Biochemist: The target is a DUF1508 domain-containing protein from Methylobacterium: MSDIQTDTYPFSLDVEPVGESGSLFQWSIRKNGKLHQRSDRKHPTEAKARAHGEAEIERLIRDRGR

The starting nanobody is: QVQLQESGGGLVQAGGSLRLSCAASGSVSSILWVDWDRQAPGKQRELVATIFKSGGTDYADSVKGRFTISRDNAKNTVYLQMNSLKPEDTAVYYCNAGLLLSSGDIRIYWGQGTQVTVSS

Structure prediction before any mutation:
Amino acid sequence: MSDIQTDTYPFSLDVEPVGESGSLFQWSIRKNGKLHQRSDRKHPTEAKARAHGEAEIERLIRDRGR
Amino acid sequence: QVQLQESGGGLVQAGGSLRLSCAASGSVSSILWVDWDRQAPGKQRELVATIFKSGGTDYADSVKGRFTISRDNAKNTVYLQMNSLKPEDTAVYYCNAGLLLSSGDIRIYWGQGTQVTVSS
């Protein structure tokens, strides 16, 4: 086990604070750097937004839109 | 970063069983899914089974009902239980994992592979 083989997958997931005070969170999924999908609602915590975005990534991977 | 090590391959008679293991070390909490792929001589690599962070699973039609992917989170290890093996299952089996990096990027890490040979 001397070599690690890696590839960059075309989807990425970002979570950022939004709203007037920055107290809510939104996720964005990009495909090859271009915005593909963004959460419909704002989430009360970064962890909640990230979990929701990860679930959406899972749905995309399940469809093998790799 | 993650390191993946497959094990459990070998020679088995048709109808037999093997269990493959994919042990993960490193940044394992970032893993979103683990695939098992296989590649037979002269053929293209094919996706065999997937287990997602959520616990959901998917299988190739050629292995449904015979193979089961599972995970032991305490050991950071994913398994492929292969039952009712056929000579057509002969291949090098690779595990690979998709990781969500702090940058937001997703990277795929591959193991080195383990040989499975099913004799008739």

Where does it sit?

Structural biologist: Against the target's N-terminal loop, the strand from Phe11 to Asp14, and a helix bearing Glu54, Ile57, Glu58, Ile61 and Arg62. The nanobody's CDR3 runs along the loop and strand, while CDR1 and CDR2 face the helix. Numbering is sequential along each chain, with no antibody scheme. All structures are computed, and each change in binding is a model's assessment of the predicted interface, not a measurement.

Biochemist: What does Ser103 to Asn do in the nanobody's CDR3?

Structural biologist: The calculation is indifferent to it. Either side chain only grazes target Asp14, so there is probably little to gain or lose. The starting design remains the incumbent, the best so far.

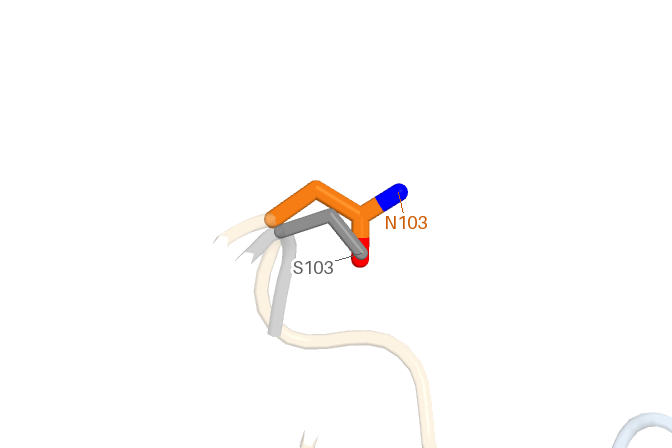
Ser103 to Asn, with the old side chain gray and the new one orange; target residues, blue in these views, are too distant to be drawn here. The close-ups each come from a single predicted structure, whose polar contacts are dashed; the description keeps to bonds found in a majority of the models.

Biochemist: And Gly104 to Leu, next door?

Structural biologist: That is expected to hurt. Leucine keeps the backbone hydrogen bond to target Leu13 and adds contact with Asp14, but binder Leu100 leaves target Glu54. The added bulk may shift the loop.

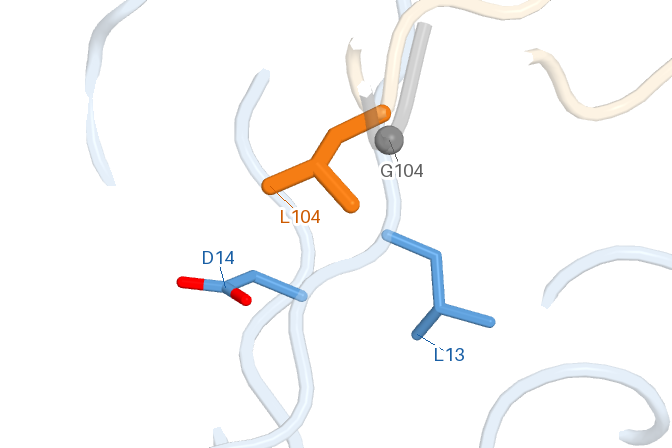
Gly104 to Leu beside target Leu13 and Asp14.

Biochemist: What about Leu32 to Tyr, Phe52 to Val, Lys53 to Thr and Ser103 to Met together?

Structural biologist: They are strongly disfavored, and the model cannot place the nanobody reliably. In the incumbent, Leu32 and Lys53 meet target Glu54, the lysine through a salt bridge, while Phe52 covers target Glu58, Ile61 and Arg62. Much of the hold on the helix changes at once, so no single mutation can be blamed.

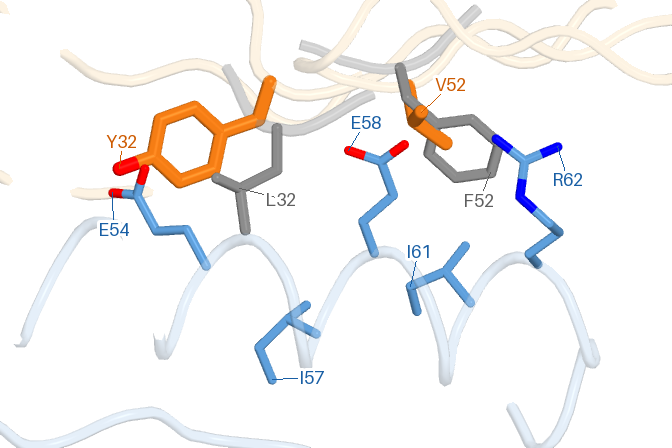
Phe52 to Val and Leu32 to Tyr, laid onto the incumbent's pose, with target Glu54, Ile57, Glu58, Ile61 and Arg62.

Biochemist: How does Ile106 to Thr fare in CDR3?

Structural biologist: It is predicted to destabilize the complex severely, leaving no dependable pose. Ile106 lies against target Tyr9 and Ile57 and hydrogen-bonds to the Tyr9 backbone. Threonine keeps the branching but brings a hydroxyl, which plausibly suits those nonpolar surroundings poorly.

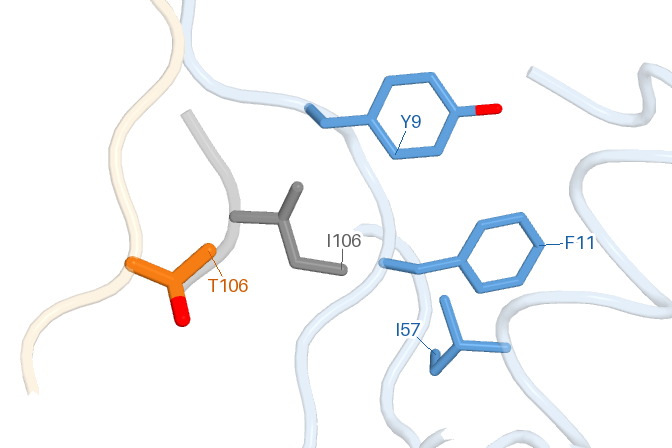
Ile106 to Thr, laid onto the incumbent's pose, with target Tyr9, Phe11 and Ile57.

Biochemist: And Phe52 to Trp, in CDR2?

Structural biologist: The calculation favors it, making this variant the incumbent. Tryptophan still covers target Glu58, Ile61 and Arg62, and also reaches Arg66. Binder Trp33 and Thr50 now engage Arg66 too, and Ser54 adds a backbone hydrogen bond with target Glu58. The broader ring probably offers a better platform for these long side chains.

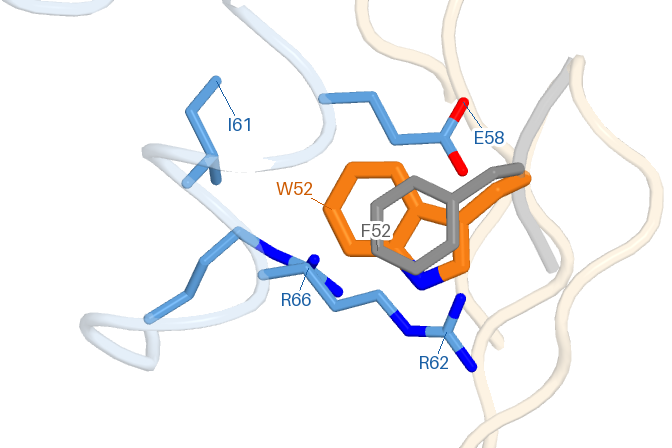
Phe52 to Trp with target Glu58, Ile61, Arg62 and Arg66.

Biochemist: Suppose Thr50 goes to Pro in CDR2 and Ile108 to Tyr in CDR3.

Structural biologist: That pair is expected to hurt badly. Proline cannot supply threonine's hydrogen bond to target Arg66, and binder Thr57 and Asp58 lose target Arg62, salt bridge included. Tyr108 keeps its backbone bond to target Asp7 and reaches Arg66, but apparently cannot compensate.

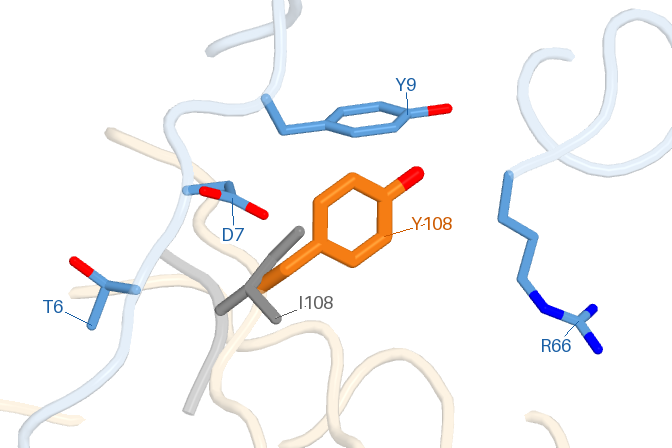
Ile108 to Tyr with target Thr6, Asp7, Tyr9 and Arg66.

Biochemist: What if Ile108 to Tyr comes with Asp35 to Lys, in CDR1?

Structural biologist: Strongly disfavored as well. Asp35 forms a salt bridge with target Arg66, and lysine puts a like charge there. Binder Trp33 and Thr50 also lose contacts with that arginine. Repulsion is a reasonable inference, although both variants contain Tyr108, which could share the blame.

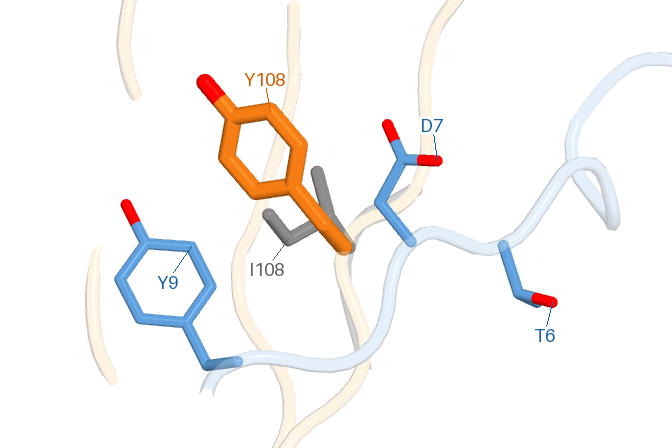
Ile108 to Tyr with target Thr6, Asp7 and Tyr9.

Biochemist: How about Trp33 to Phe, also in CDR1?

Structural biologist: It is predicted to destabilize the complex. Tryptophan spans target Tyr9, Ile61 and Arg66, whereas phenylalanine retains only Tyr9. The smaller ring seems less able to bridge the N-terminal loop and the helix.

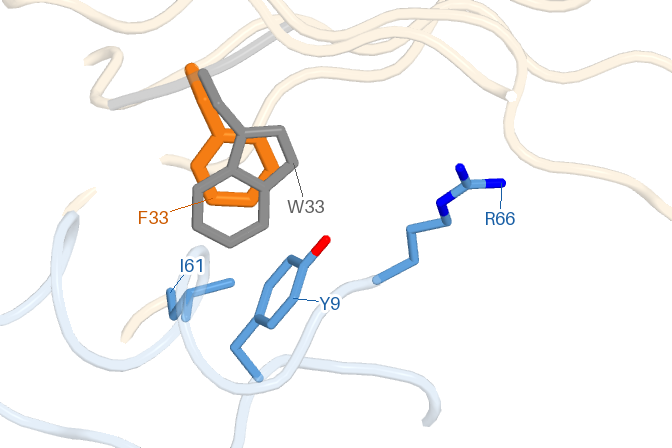
Trp33 to Phe with target Tyr9, Ile61 and Arg66.

Biochemist: Take Ser103 to Arg, Asp105 to Asn, Ile106 to Gly and Arg107 to Thr, all in CDR3.

Structural biologist: Together they are expected to help, and they carry forward into a new incumbent. Asp105 hardly met the target, but Asn105 rests on target Tyr9 and Pro10 and hydrogen-bonds to Asn32. Gly106 gives up isoleucine's packing, yet bonds to the backbones of both target Tyr9 and Phe11. Thr107 touches target Thr6, Arg103 only skims Ser12, and binder Leu99 gains a backbone bond with Tyr9. Glycine may let the loop settle closer, though no mutation's share is isolated.

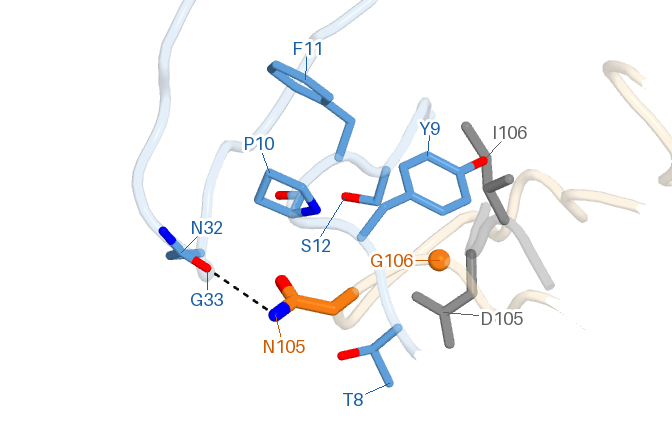
Ile106 to Gly and Asp105 to Asn with target Thr8 through Ser12, Asn32 and Gly33.

Biochemist: Back in CDR2, what does Ser54 to Leu do?

Structural biologist: It is expected neither to help nor to hurt, so the incumbent keeps serine. A hydrogen bond to target Glu58 gives way to packing against Glu54 and Ala55, apparently an even trade.

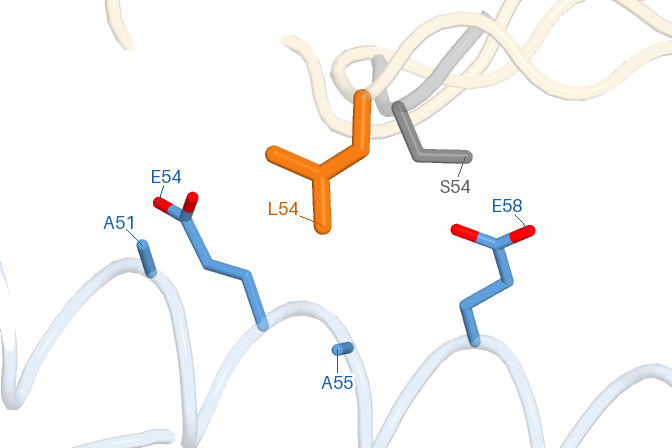
Ser54 to Leu with target Ala51, Glu54, Ala55 and Glu58.

Biochemist: And Gly104 to Val, Gly106 to Trp, Ile108 to Asn and Tyr109 to Asn?

Structural biologist: The calculation heavily disfavors them and finds no convincing placement. Tryptophan may crowd the spot where Gly106 meets the target backbone. The asparagines also replace side chains that lie on the target, Ile108 on Asp7 and Tyr9, and Tyr109 on Ile4 and Thr6. These effects cannot be separated.

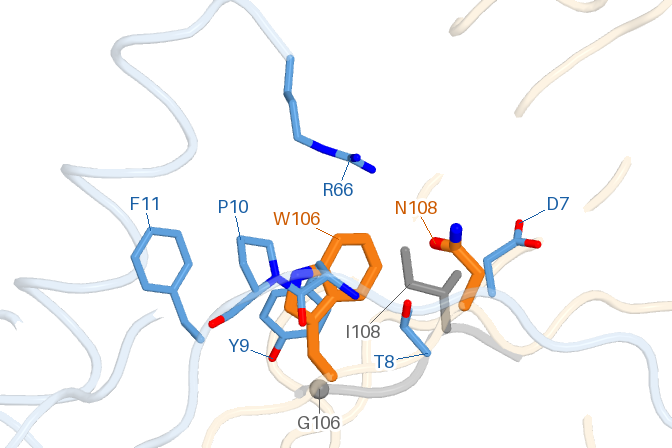
Gly106 to Trp and Ile108 to Asn, laid onto the incumbent's pose, with target Asp7 through Phe11 and Arg66.

Biochemist: What about just Gly104 to Tyr and Gly106 to Leu?

Structural biologist: A large destabilization is predicted. Leu106 keeps the backbone bonds and adds packing on target Tyr9, while Tyr104 remains peripheral. However, binder Leu99 loses its bond to Tyr9, and Leu100 leaves target Ser12. Bulk at either position may distort the rest of the loop.

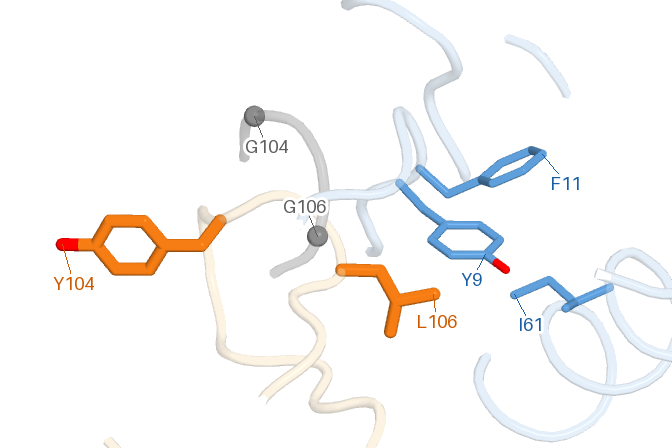
Gly106 to Leu and Gly104 to Tyr with target Tyr9, Phe11 and Ile61.

Biochemist: And Gly98 to Phe, near the base of CDR3?

Structural biologist: That alone is expected to hurt considerably. The ring gains contact with target Tyr9, which glycine only brushed, but binder Leu99 and Leu101 lose their backbone bonds to target Tyr9 and Leu13. It probably wedges the loop away, costing more than the new contact brings.

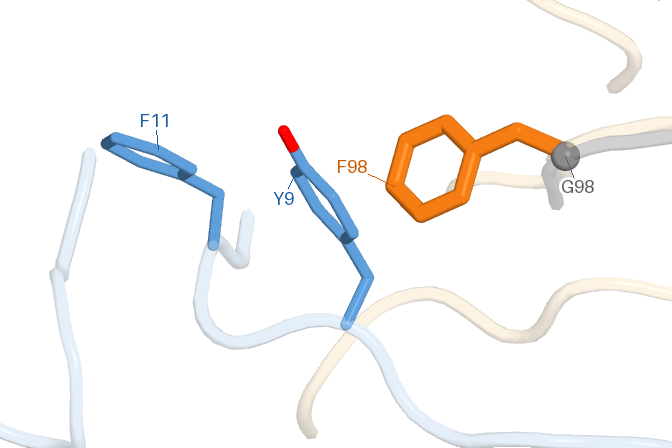
Gly98 to Phe with target Tyr9 and Phe11.

Biochemist: Consider Trp52 to Leu, Ser54 to Ile, Leu101 to Met and Ser102 to Gln.

Structural biologist: The set is strongly disfavored. Leu52 retains target Glu58 but lets go of Ile61 and Arg62, and Ile54 cannot make serine's hydrogen bond. Met101 and Gln102 have no lasting hold on the target, so the backbone bond to its Leu13 disappears. Both CDRs seem to loosen.

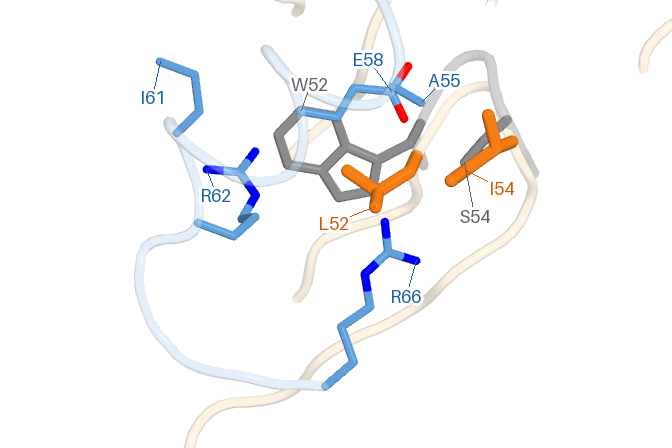
Trp52 to Leu and Ser54 to Ile with target Ala55, Glu58, Ile61, Arg62 and Arg66.

Biochemist: What happens with Trp33 to Phe, Trp52 to Phe, Gly106 to Ile and Thr107 to Arg?

Structural biologist: They are predicted to destabilize the complex greatly. Phe33 misses target Arg66, although Phe52 keeps tryptophan's partners. Ile106 packs against target Tyr9, Phe11 and Ile57 but lacks glycine's backbone bonds, and Arg107 finds no consistent partner. Binder Gly104 again bonds to target Leu13, suggesting that CDR3 slips toward its starting arrangement.

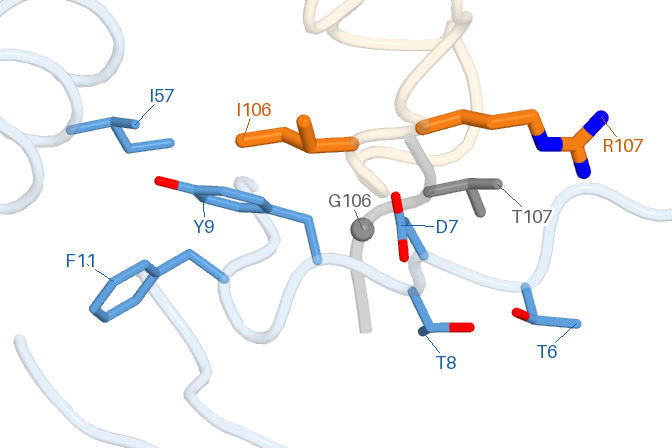
Gly106 to Ile and Thr107 to Arg with target Thr6 through Tyr9, Phe11 and Ile57.

Biochemist: How do Leu101 to Phe and Tyr109 to Asp fare in CDR3?

Structural biologist: The calculation favors the pair, and this variant becomes the incumbent. Phe101 preserves the backbone bond to target Leu13, and binder Ser102 gains contact with target Asp14. Asp109, though, abandons tyrosine's packing on target Ile4 and Thr6. The contacts do not really explain the gain.

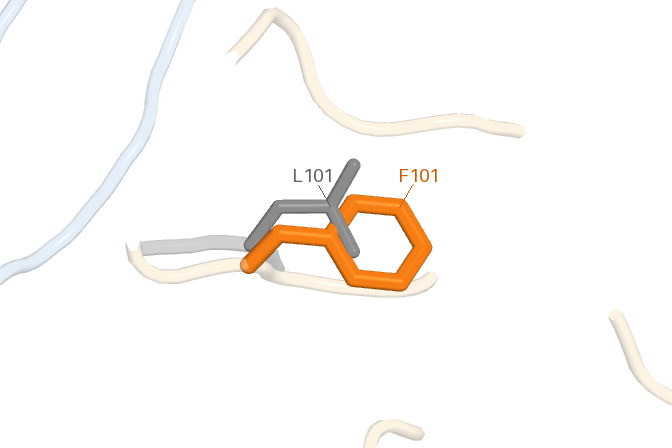
Leu101 to Phe, with no target residue close enough to be drawn.

Biochemist: And Trp52 to Leu with Asn105 to Ser, Thr107 to Ser and Ile108 to Gln?

Structural biologist: That combination is expected to hurt severely, and the nanobody adopts a different pose. Leu52 leaves tryptophan's site to graze target Ala47 and Lys48, while the mutated CDR3 residues have no stable partners. Weakening the holds on the helix and the N-terminal loop together probably leaves too little to fix the orientation.

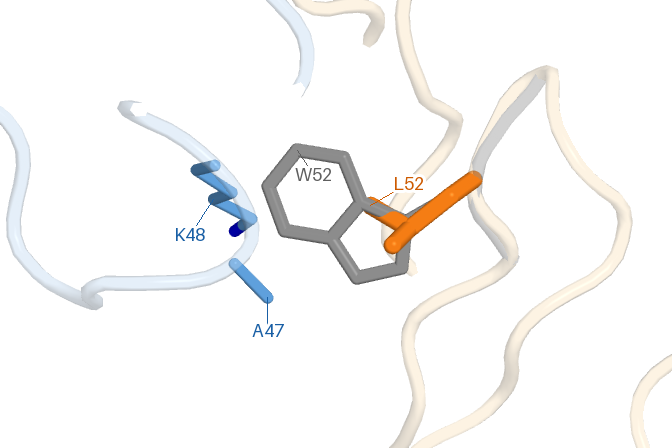
Trp52 to Leu, with the old binder laid onto the new pose, near target Ala47 and Lys48.

Biochemist: Which design comes out best overall?

Structural biologist: The one carrying Phe52 to Trp, Leu101 to Phe, Ser103 to Arg, Asp105 to Asn, Ile106 to Gly, Arg107 to Thr and Tyr109 to Asp. It is strongly favored over the start, with a confidently predicted interface: QVQLQESGGGLVQAGGSLRLSCAASGSVSSILWVDWDRQAPGKQRELVATIWKSGGTDYADSVKGRFTISRDNAKNTVYLQMNSLKPEDTAVYYCNAGLLFSRGNGTIDWGQGTQVTVSS

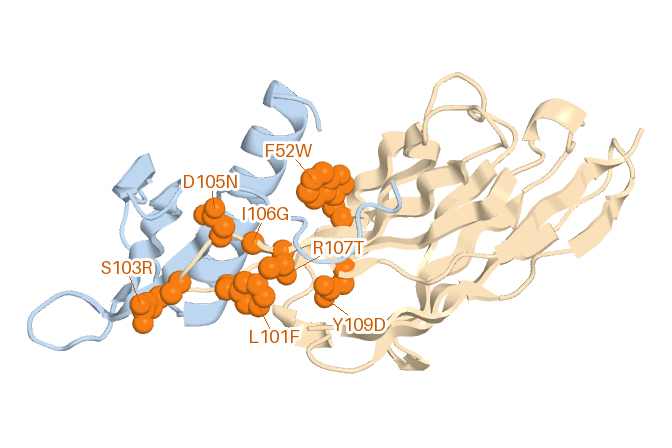
The final complex, with the target pale blue, the binder pale orange and side chains that differ from the start as orange spheres.

Biochemist: So what does this target want from a binder?

Structural biologist: On the helix side, the predictions favor broad aromatic rings: binder Trp52 over target Glu58, Ile61 and Arg62, and binder Trp33 linking target Tyr9, Ile61 and Arg66. Complementary charges surround them, with binder Lys53 facing target Glu54, Asp58 facing Arg62, and Asp35, aided by Thr50, facing Arg66.

Along the target's N-terminal loop and strand, they favor a CDR3 that lies close enough for backbone hydrogen bonds to Asp7, Tyr9, Phe11 and Leu13. In the best design, that means glycine at binder positions 98, 104 and 106, Asn105 reaching target Asn32, and nonpolar Leu100 and Ile108 packing alongside. Binder positions 54 and 103 appear more tolerant.

They argue against bulk at those glycines, threonine at 106, smaller side chains at 33 and 52, and probably a positive charge at 35. Above all, they disfavor extra packing that comes at the expense of CDR3's backbone hydrogen bonds.